User: The target is a cold-shock protein from Alphaproteobacteria: MRQTGTVKFFNNEKGFGFIAPDDGSNDVFVHVSALERSGMSSLVEGARVTFDTEPDKRGKGPKAVDLQPAK
The starting design is a 90-residue minibinder: SEEARVQAIVEKSVEELKDVAVILGNVALKELRQGEGYAAVIKRQRNYAAAPVAQFLDEKGIDLSEADIEQVIDGTVENLKKVIAEKKAQ

A model of the two together, with the target as the first chain:
Amino acid sequence: MRQTGTVKFFNNEKGFGFIAPDDGSNDVFVHVSALERSGMSSLVEGARVTFDTEPDKRGKGPKAVDLQPAK
Amino acid sequence: SEEARVQAIVEKSVEELKDVAVILGNVALKELRQGEGYAAVIKRQRNYAAAPVAQFLDEKGIDLSEADIEQVIDGTVENLKKVIAEKKAQ
């Protein structure tokens, strides 16, 4: 299911951050590789995005994929 | 011993994840300055740490048991606590 959220933080040097979904569900991990696959290079704290989630293969929580800027 | 070899891998992984600890420590400091309680902040940062630790292990091809992965997370959280302590002393 596709979600909309706000970037809580994103560190460009280490290439990861978290997105706070609008529906109040748990914050979602985002790695720079998912941004690159989505045609993006970085995120800014407070930016609005839409995204899908997929499970981590080690069970360490959902991660964002297929990200797009949102209004 | 096998335990010593695994422990060395865990310790090396925690060392390589110090930058993650710094990032999360700075997020924690922001939350503390907003008035959140220390225990709640640490719990949240531990929850945040699981995914970047898992990402690191996957990228390095390191195969650890779930219990040993938790040790890497715990070590990263200990480094995060040190970051908080160092910054609060300034």
Where do they meet?

Expert: The binder's first two helices cover an aromatic patch on the target's strands, formed by Phe9, Phe16, Phe18, Phe29 and His31. Helix 1 contributes Val20, Ile23, Leu24 and Val27, and helix 2 contributes Tyr48, Ala51, Pro52 and Gln55. Around the rim, binder charges pair with the target's loop residues Lys14, Glu45, Arg58 and Lys60. All structures and binding effects here are computed, with no experimental test. Each round edits the best design so far, called the reference.

User: Would the Asp58Glu variant bind the target better or worse than the reference?

Expert: Neither; it is predicted to bind about the same. Asp58, on helix 2, forms a salt bridge with target Arg58 and rests against target Lys57, but also sits near the like charge of target Asp56. The longer glutamate only grazes that arginine, which also loses its contacts with binder Ile62 and Ile69, and binder Glu66 loses its bridge to target Lys60. Relief of repulsion may offset these losses. The reference stays.

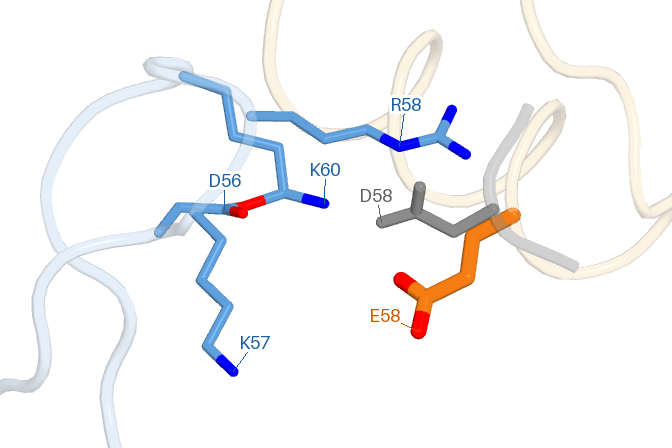
Asp58Glu near target Asp56, Lys57, Arg58 and Lys60, with the old side chain gray, the new one orange and target residues blue. Here and below, any dashes link polar atoms that lie close in one sampled model; a bond that most other predictions lack is treated as absent in the text.

User: How does binding shift, if at all, with Asp19Glu?

Expert: It doesn't shift appreciably in the prediction. On helix 1, Asp19 makes a salt bridge with target Lys14. Glutamate still lies against that lysine, but loses the bridge and approaches the negative charge of target Glu13. The bridge seems to count for little, and Asp19 stays.

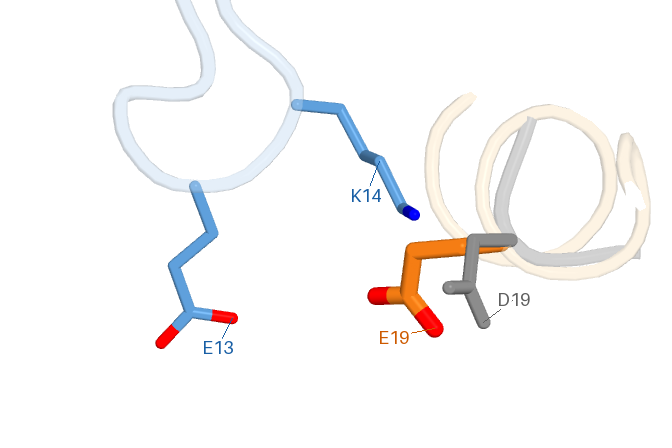
Asp19Glu beside target Glu13 and Lys14.

User: Does Lys30Thr weaken binding?

Expert: No, predicted binding looks unaffected. Lys30 reaches from helix 1 to pair with target Glu45, while the short, neutral threonine makes no lasting contact. Exposed salt bridges often add little because water solvates the separate charges well, which may apply here. The edit is not kept.

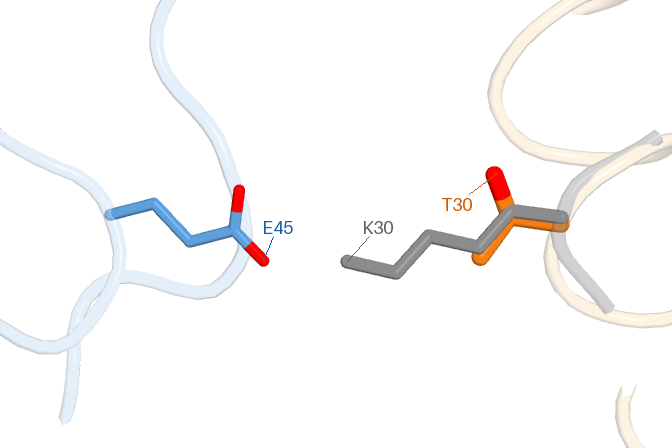
Lys30Thr with target Glu45.

User: Would Leu57Glu bind better or worse than the reference?

Expert: Worse, by the prediction. Leu57, on helix 2, only brushes target Arg58. Glutamate forms a salt bridge with it, as does binder Asp63, and helix 1 gains contacts with target Lys8 and Phe9. However, binder Tyr48, Glu66 and Ile69 lose their contacts with target Phe9, Lys60 and Arg58, respectively. Leucine may support the binder's own packing in a way a charge cannot, and it stays.

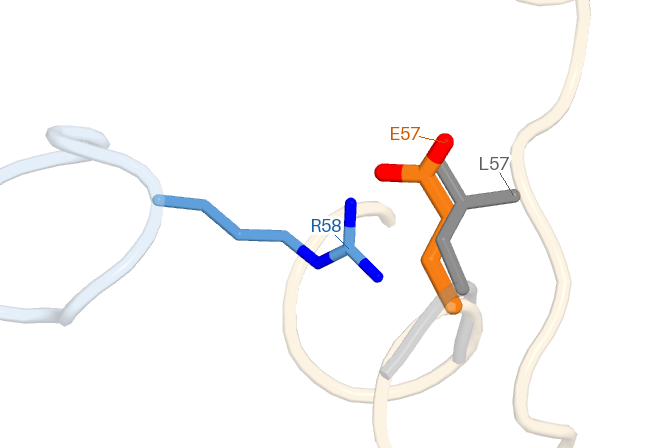
Leu57Glu next to target Arg58.

User: How does binding shift with Glu66Gly?

Expert: It is expected to hold about level. Glycine removes a salt bridge from helix 3 to target Lys60. Binder Glu70 also pairs with that lysine in the reference, which may make Glu66 dispensable. The reference is unchanged.

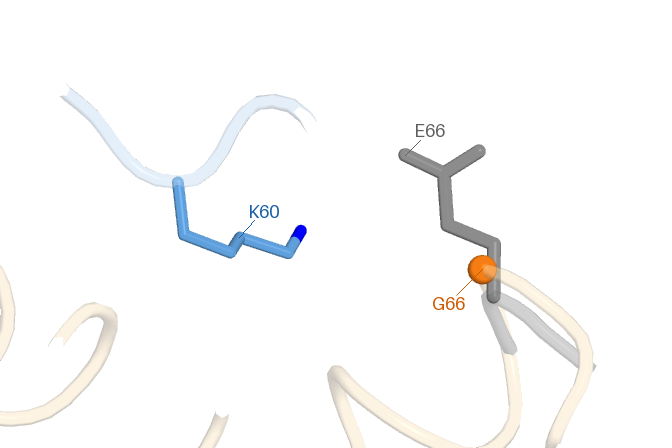
Glu66Gly with target Lys60.

User: Does Ala50Ser weaken binding?

Expert: No, modelled binding is much the same. Both small side chains on helix 2 sit against target Lys60, and serine's hydroxyl gains no hydrogen bond to the target. Ala50 stays.

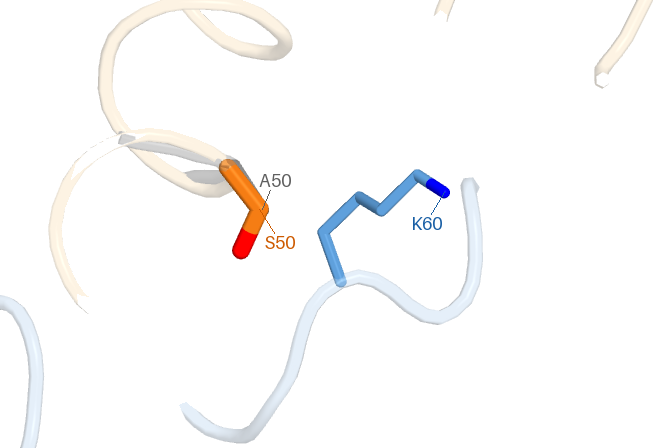
Ala50Ser beside target Lys60.

User: Would Ile23Val bind better or worse?

Expert: Better than the reference, according to the prediction. Ile23, on helix 1, touches target Phe9, Asn11, Lys14 and Phe16. Valine is likewise branched at its first side-chain carbon but is one carbon smaller, and it keeps all of these except Phe9. A gain from a smaller residue suggests that space here is tight. The Ile23Val design becomes the reference.

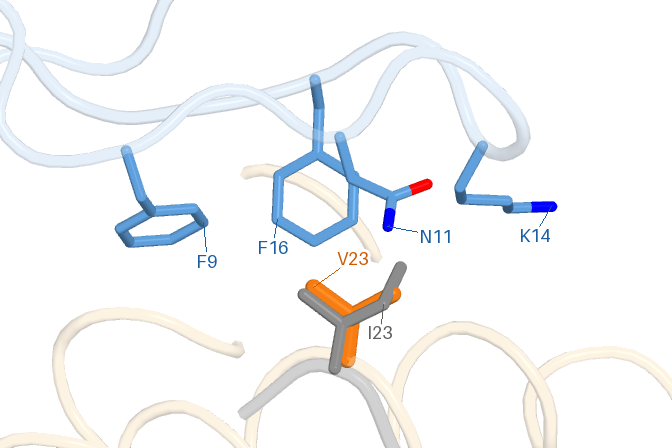
Ile23Val among target Phe9, Asn11, Lys14 and Phe16.

User: How does binding shift, if at all, with Val23Phe?

Expert: It shifts downward in the prediction. The ring reaches target Phe9 and keeps Asn11 and Phe16, but gives up Lys14. An aromatic residue might seem suited to an aromatic patch, yet its bulk probably keeps the helix from settling. Val23 stays.

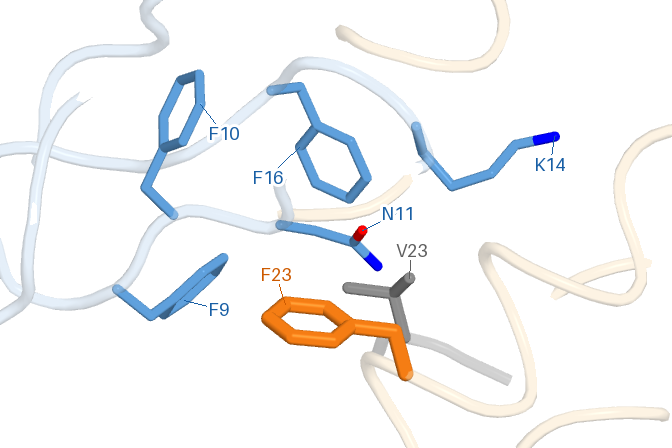
Val23Phe with target Phe9, Phe10, Asn11, Lys14 and Phe16.

User: Does Val10Ile weaken binding?

Expert: No, computed binding looks unaffected. At this helix 1 position, neither residue contacts the target consistently, so the extra carbon has little to act on. The edit is set aside.

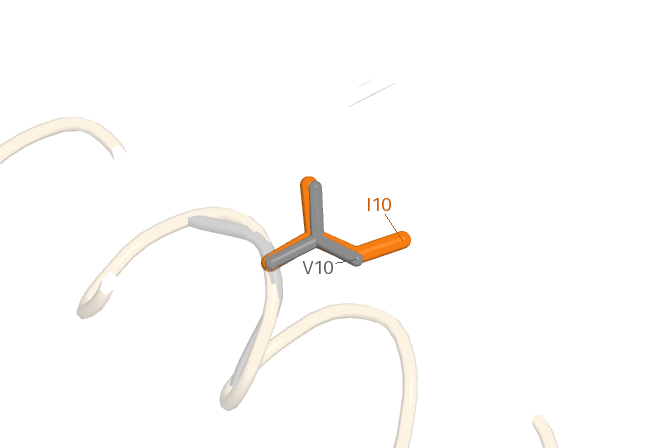
Val10Ile, with no target residue near enough to draw.

User: Would Ile73Asp bind better or worse than the reference?

Expert: Far worse, the prediction says. Ile73, on helix 3, has no stable target contact in the reference, yet with aspartate the binder cannot be placed reliably on the target. Interface contacts don't explain this. One possibility is that a charge disrupts hydrophobic packing between the binder's helices. Ile73 stays.

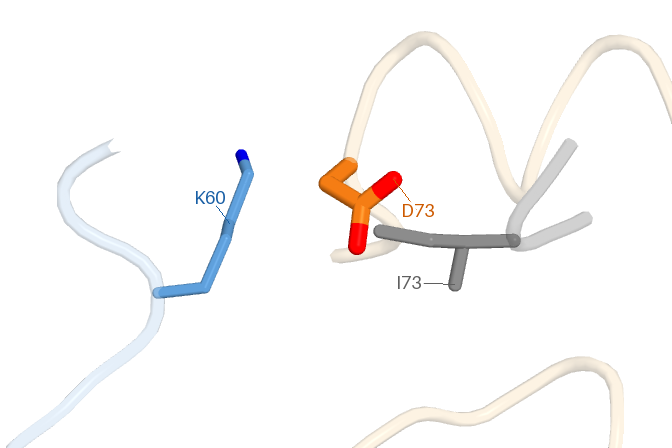
Ile73Asp near target Lys60, with the variant laid onto the reference's pose.

User: Can you tell me how binding shifts with Glu66Asp?

Expert: No real shift is predicted. Aspartate keeps the charge but is shorter, and the bridge to target Lys60 disappears. As with glycine here, that pairing appears optional. Glu66 remains in the reference.

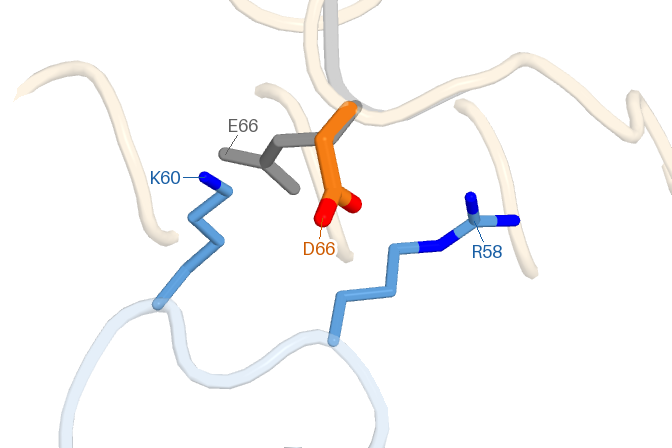
Glu66Asp with target Arg58 and Lys60.

User: Does Glu59Arg weaken binding?

Expert: Yes, it is predicted to. In the reference, Glu59 on helix 2 hydrogen-bonds to target His31. Arginine lies against the histidine without that bond. It also reverses a charge on a binder facing several basic target residues, so either effect could contribute. Glu59 stays.

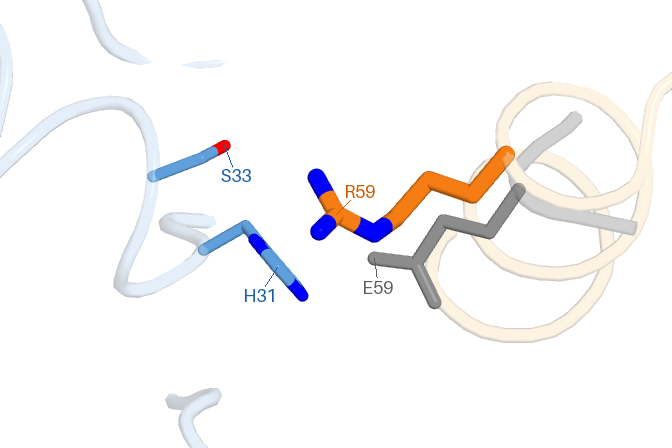
Glu59Arg near target His31 and Ser33.

User: Would Val23His bind better or worse?

Expert: Worse than the reference, as modelled. The binder changes position, and histidine trades valine's neighbors for target Lys8, Phe9, Phe18 and Asp27, hydrogen-bonding to the last. Binder Asp19, Leu24 and Val27 lose their hold on target Lys14, Phe16 and Phe9, respectively. New contacts form with target Phe18, Asn26 and Asp27, but apparently don't compensate. The larger, polar ring seems a poor fit for valine's place, and the edit is dropped.

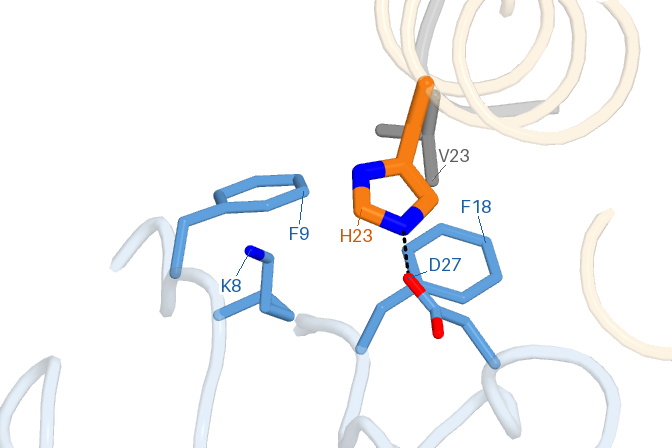
Val23His with target Lys8, Phe9, Phe18 and Asp27, the old binder laid onto the new pose.

User: How does binding shift, if at all, with Gln55Asn?

Expert: Predicted binding shifts downward. Gln55, on helix 2, lies against target Phe29 and His31. Asparagine keeps both and even adds a hydrogen bond to His31, so the contacts don't account for the decline. Glutamine's extra reach or greater preference for helices may matter. Gln55 stays.

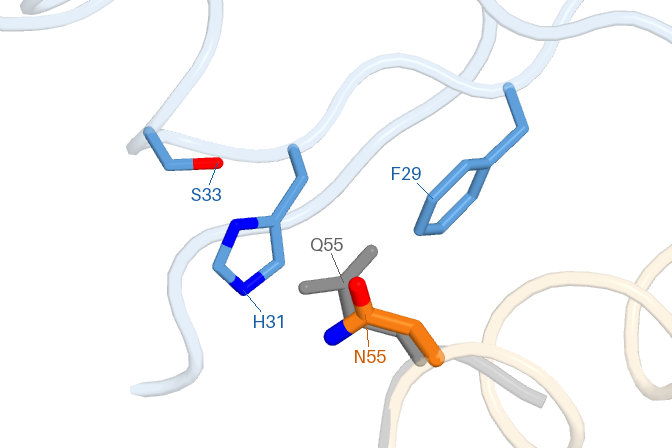
Gln55Asn beside target Phe29, His31 and Ser33.

User: Does Leu24Phe weaken binding?

Expert: Yes, in the prediction it does. Leu24, on helix 1, rests on target Phe16, and phenylalanine extends to Phe18 as well. Binder Ala54 and Asp58 gain contact with target Arg58, but binder Tyr48 parts from target Phe9 and binder Gln55 from target Phe29. The ring may gain its contact at the expense of its neighbors' fit on the aromatic patch. Leu24 stays.

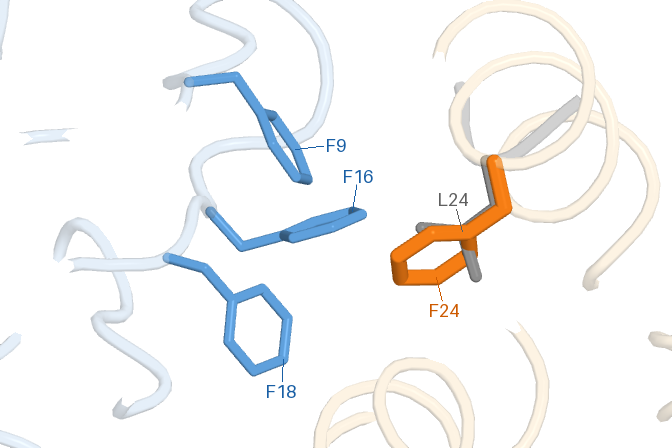
Leu24Phe with target Phe9, Phe16 and Phe18.

User: Would Val23Leu bind better or worse than the reference?

Expert: It is expected to bind worse. Leucine keeps valine's contacts and adds target Phe9, just as isoleucine does, while binder Gln55 loses touch with target Phe29. Even one extra carbon may alter how the helices sit. The reference holds.

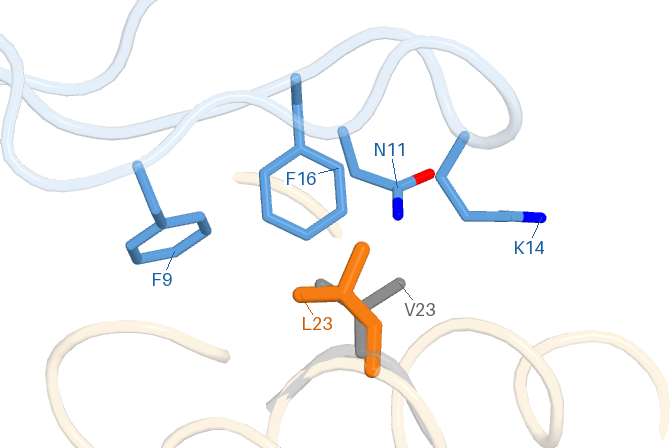
Val23Leu among target Phe9, Asn11, Lys14 and Phe16.

User: How does binding shift with Val23Met?

Expert: It shifts downward, as computed. Methionine gains target Phe9 and loses Lys14, while binder Ala54 picks up target Arg58. Every larger residue tried at position 23 reaches Phe9 and fares worse than valine, which suggests a size limit that even a flexible chain cannot escape. Val23 stays.

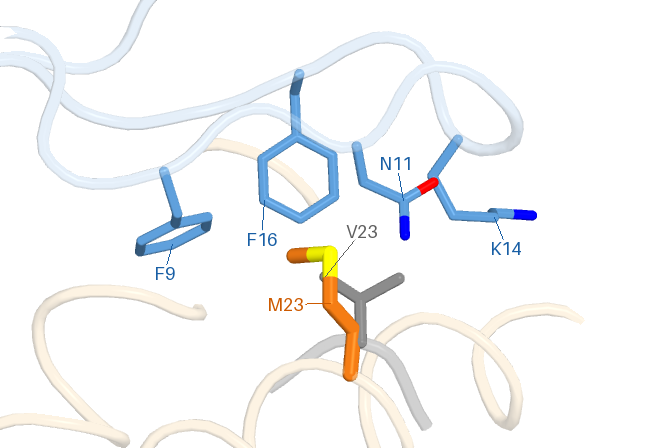
Val23Met among target Phe9, Asn11, Lys14 and Phe16.

User: Does Pro52Val weaken binding?

Expert: No, it is predicted to strengthen it greatly. Both residues sit on target Phe16 and Phe29, so the new contacts arise elsewhere. Binder Glu31 forms a salt bridge with target Lys8, binder Ala51 meets target Phe18, and binder Ile73 meets target Lys60. Proline lacks the backbone amide hydrogen that a regular helix uses. Valine may therefore let helix 2 settle better while keeping a compact hydrophobic group on the rings. This design becomes the reference.

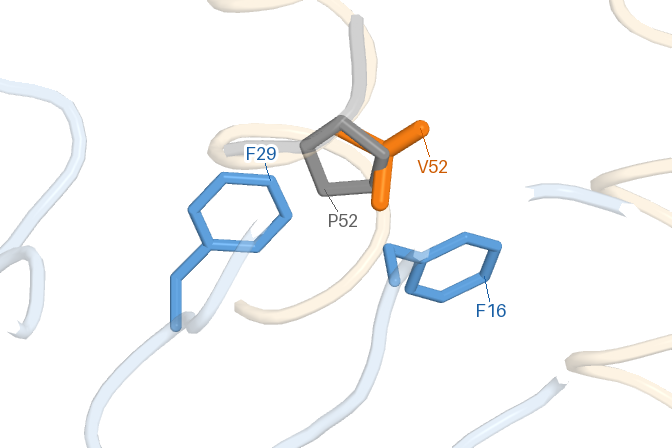
Pro52Val against target Phe16 and Phe29.

User: Would Ile69Val bind better or worse?

Expert: Neither; the prediction is about the same. From helix 3, both residues only skim target Arg58 and Lys60, so trimming a carbon changes little. Ile69 stays.

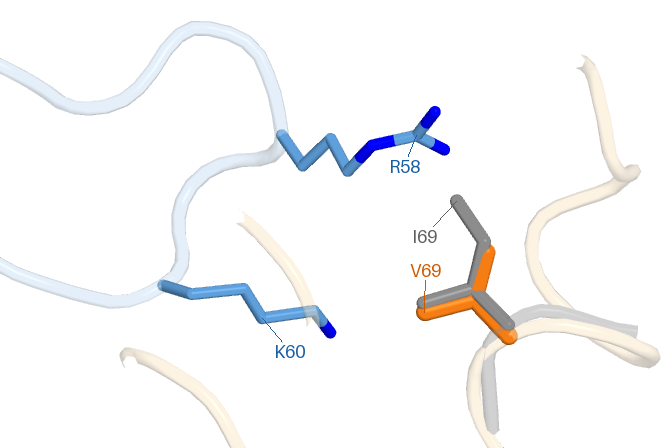
Ile69Val near target Arg58 and Lys60.

User: Which design comes out best overall?

Expert: The Ile23Val/Pro52Val design, which has a confidently modelled interface and is predicted to bind far better than the start.
Its sequence is: SEEARVQAIVEKSVEELKDVAVVLGNVALKELRQGEGYAAVIKRQRNYAAAVVAQFLDEKGIDLSEADIEQVIDGTVENLKKVIAEKKAQ

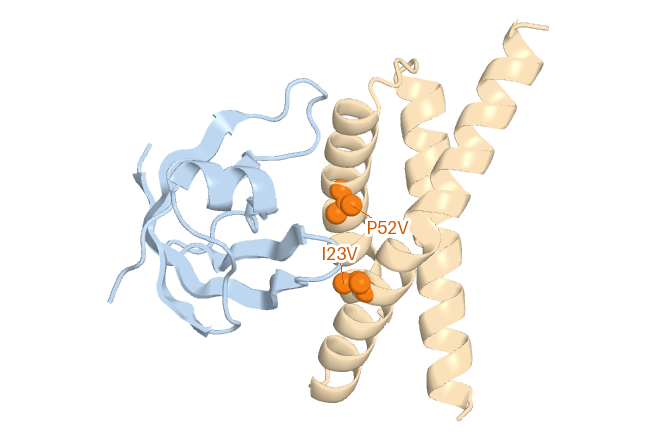
The final complex, with the target pale blue, the binder pale orange and the Ile23Val/Pro52Val side chains as orange spheres.

User: What does this target want from a binder?

Expert: The predictions favor compact hydrophobic side chains over its aromatic patch. Binder Val20, Val23, Leu24 and Val52 gather on target Phe16, binder Val27 covers target Phe9, and binder Ala51 and Val52 cover target Phe29. Binder Tyr48 spans target Phe9 and Phe18 while hydrogen-bonding to Lys8 and Asp27. Valine is favored at 23 and 52, and leucine over phenylalanine at 24. Positions 20, 27, 48 and 51 are never varied, so their roles rest on contacts alone.

Beside target His31, the predictions favor glutamine at binder position 55 and glutamate at 59. They also favor keeping binder Leu57 and Ile73 hydrophobic, possibly to support the fold. The rim salt bridges from binder positions 19, 30, 58 and 66 can each be lost at little predicted cost.

What they disfavor is extra bulk at 23 or 24, proline at 52, an acid at 57 or 73, and arginine at 59. An added contact is no guarantee of better predicted binding, and the fit of both helices on the aromatic patch appears to matter more.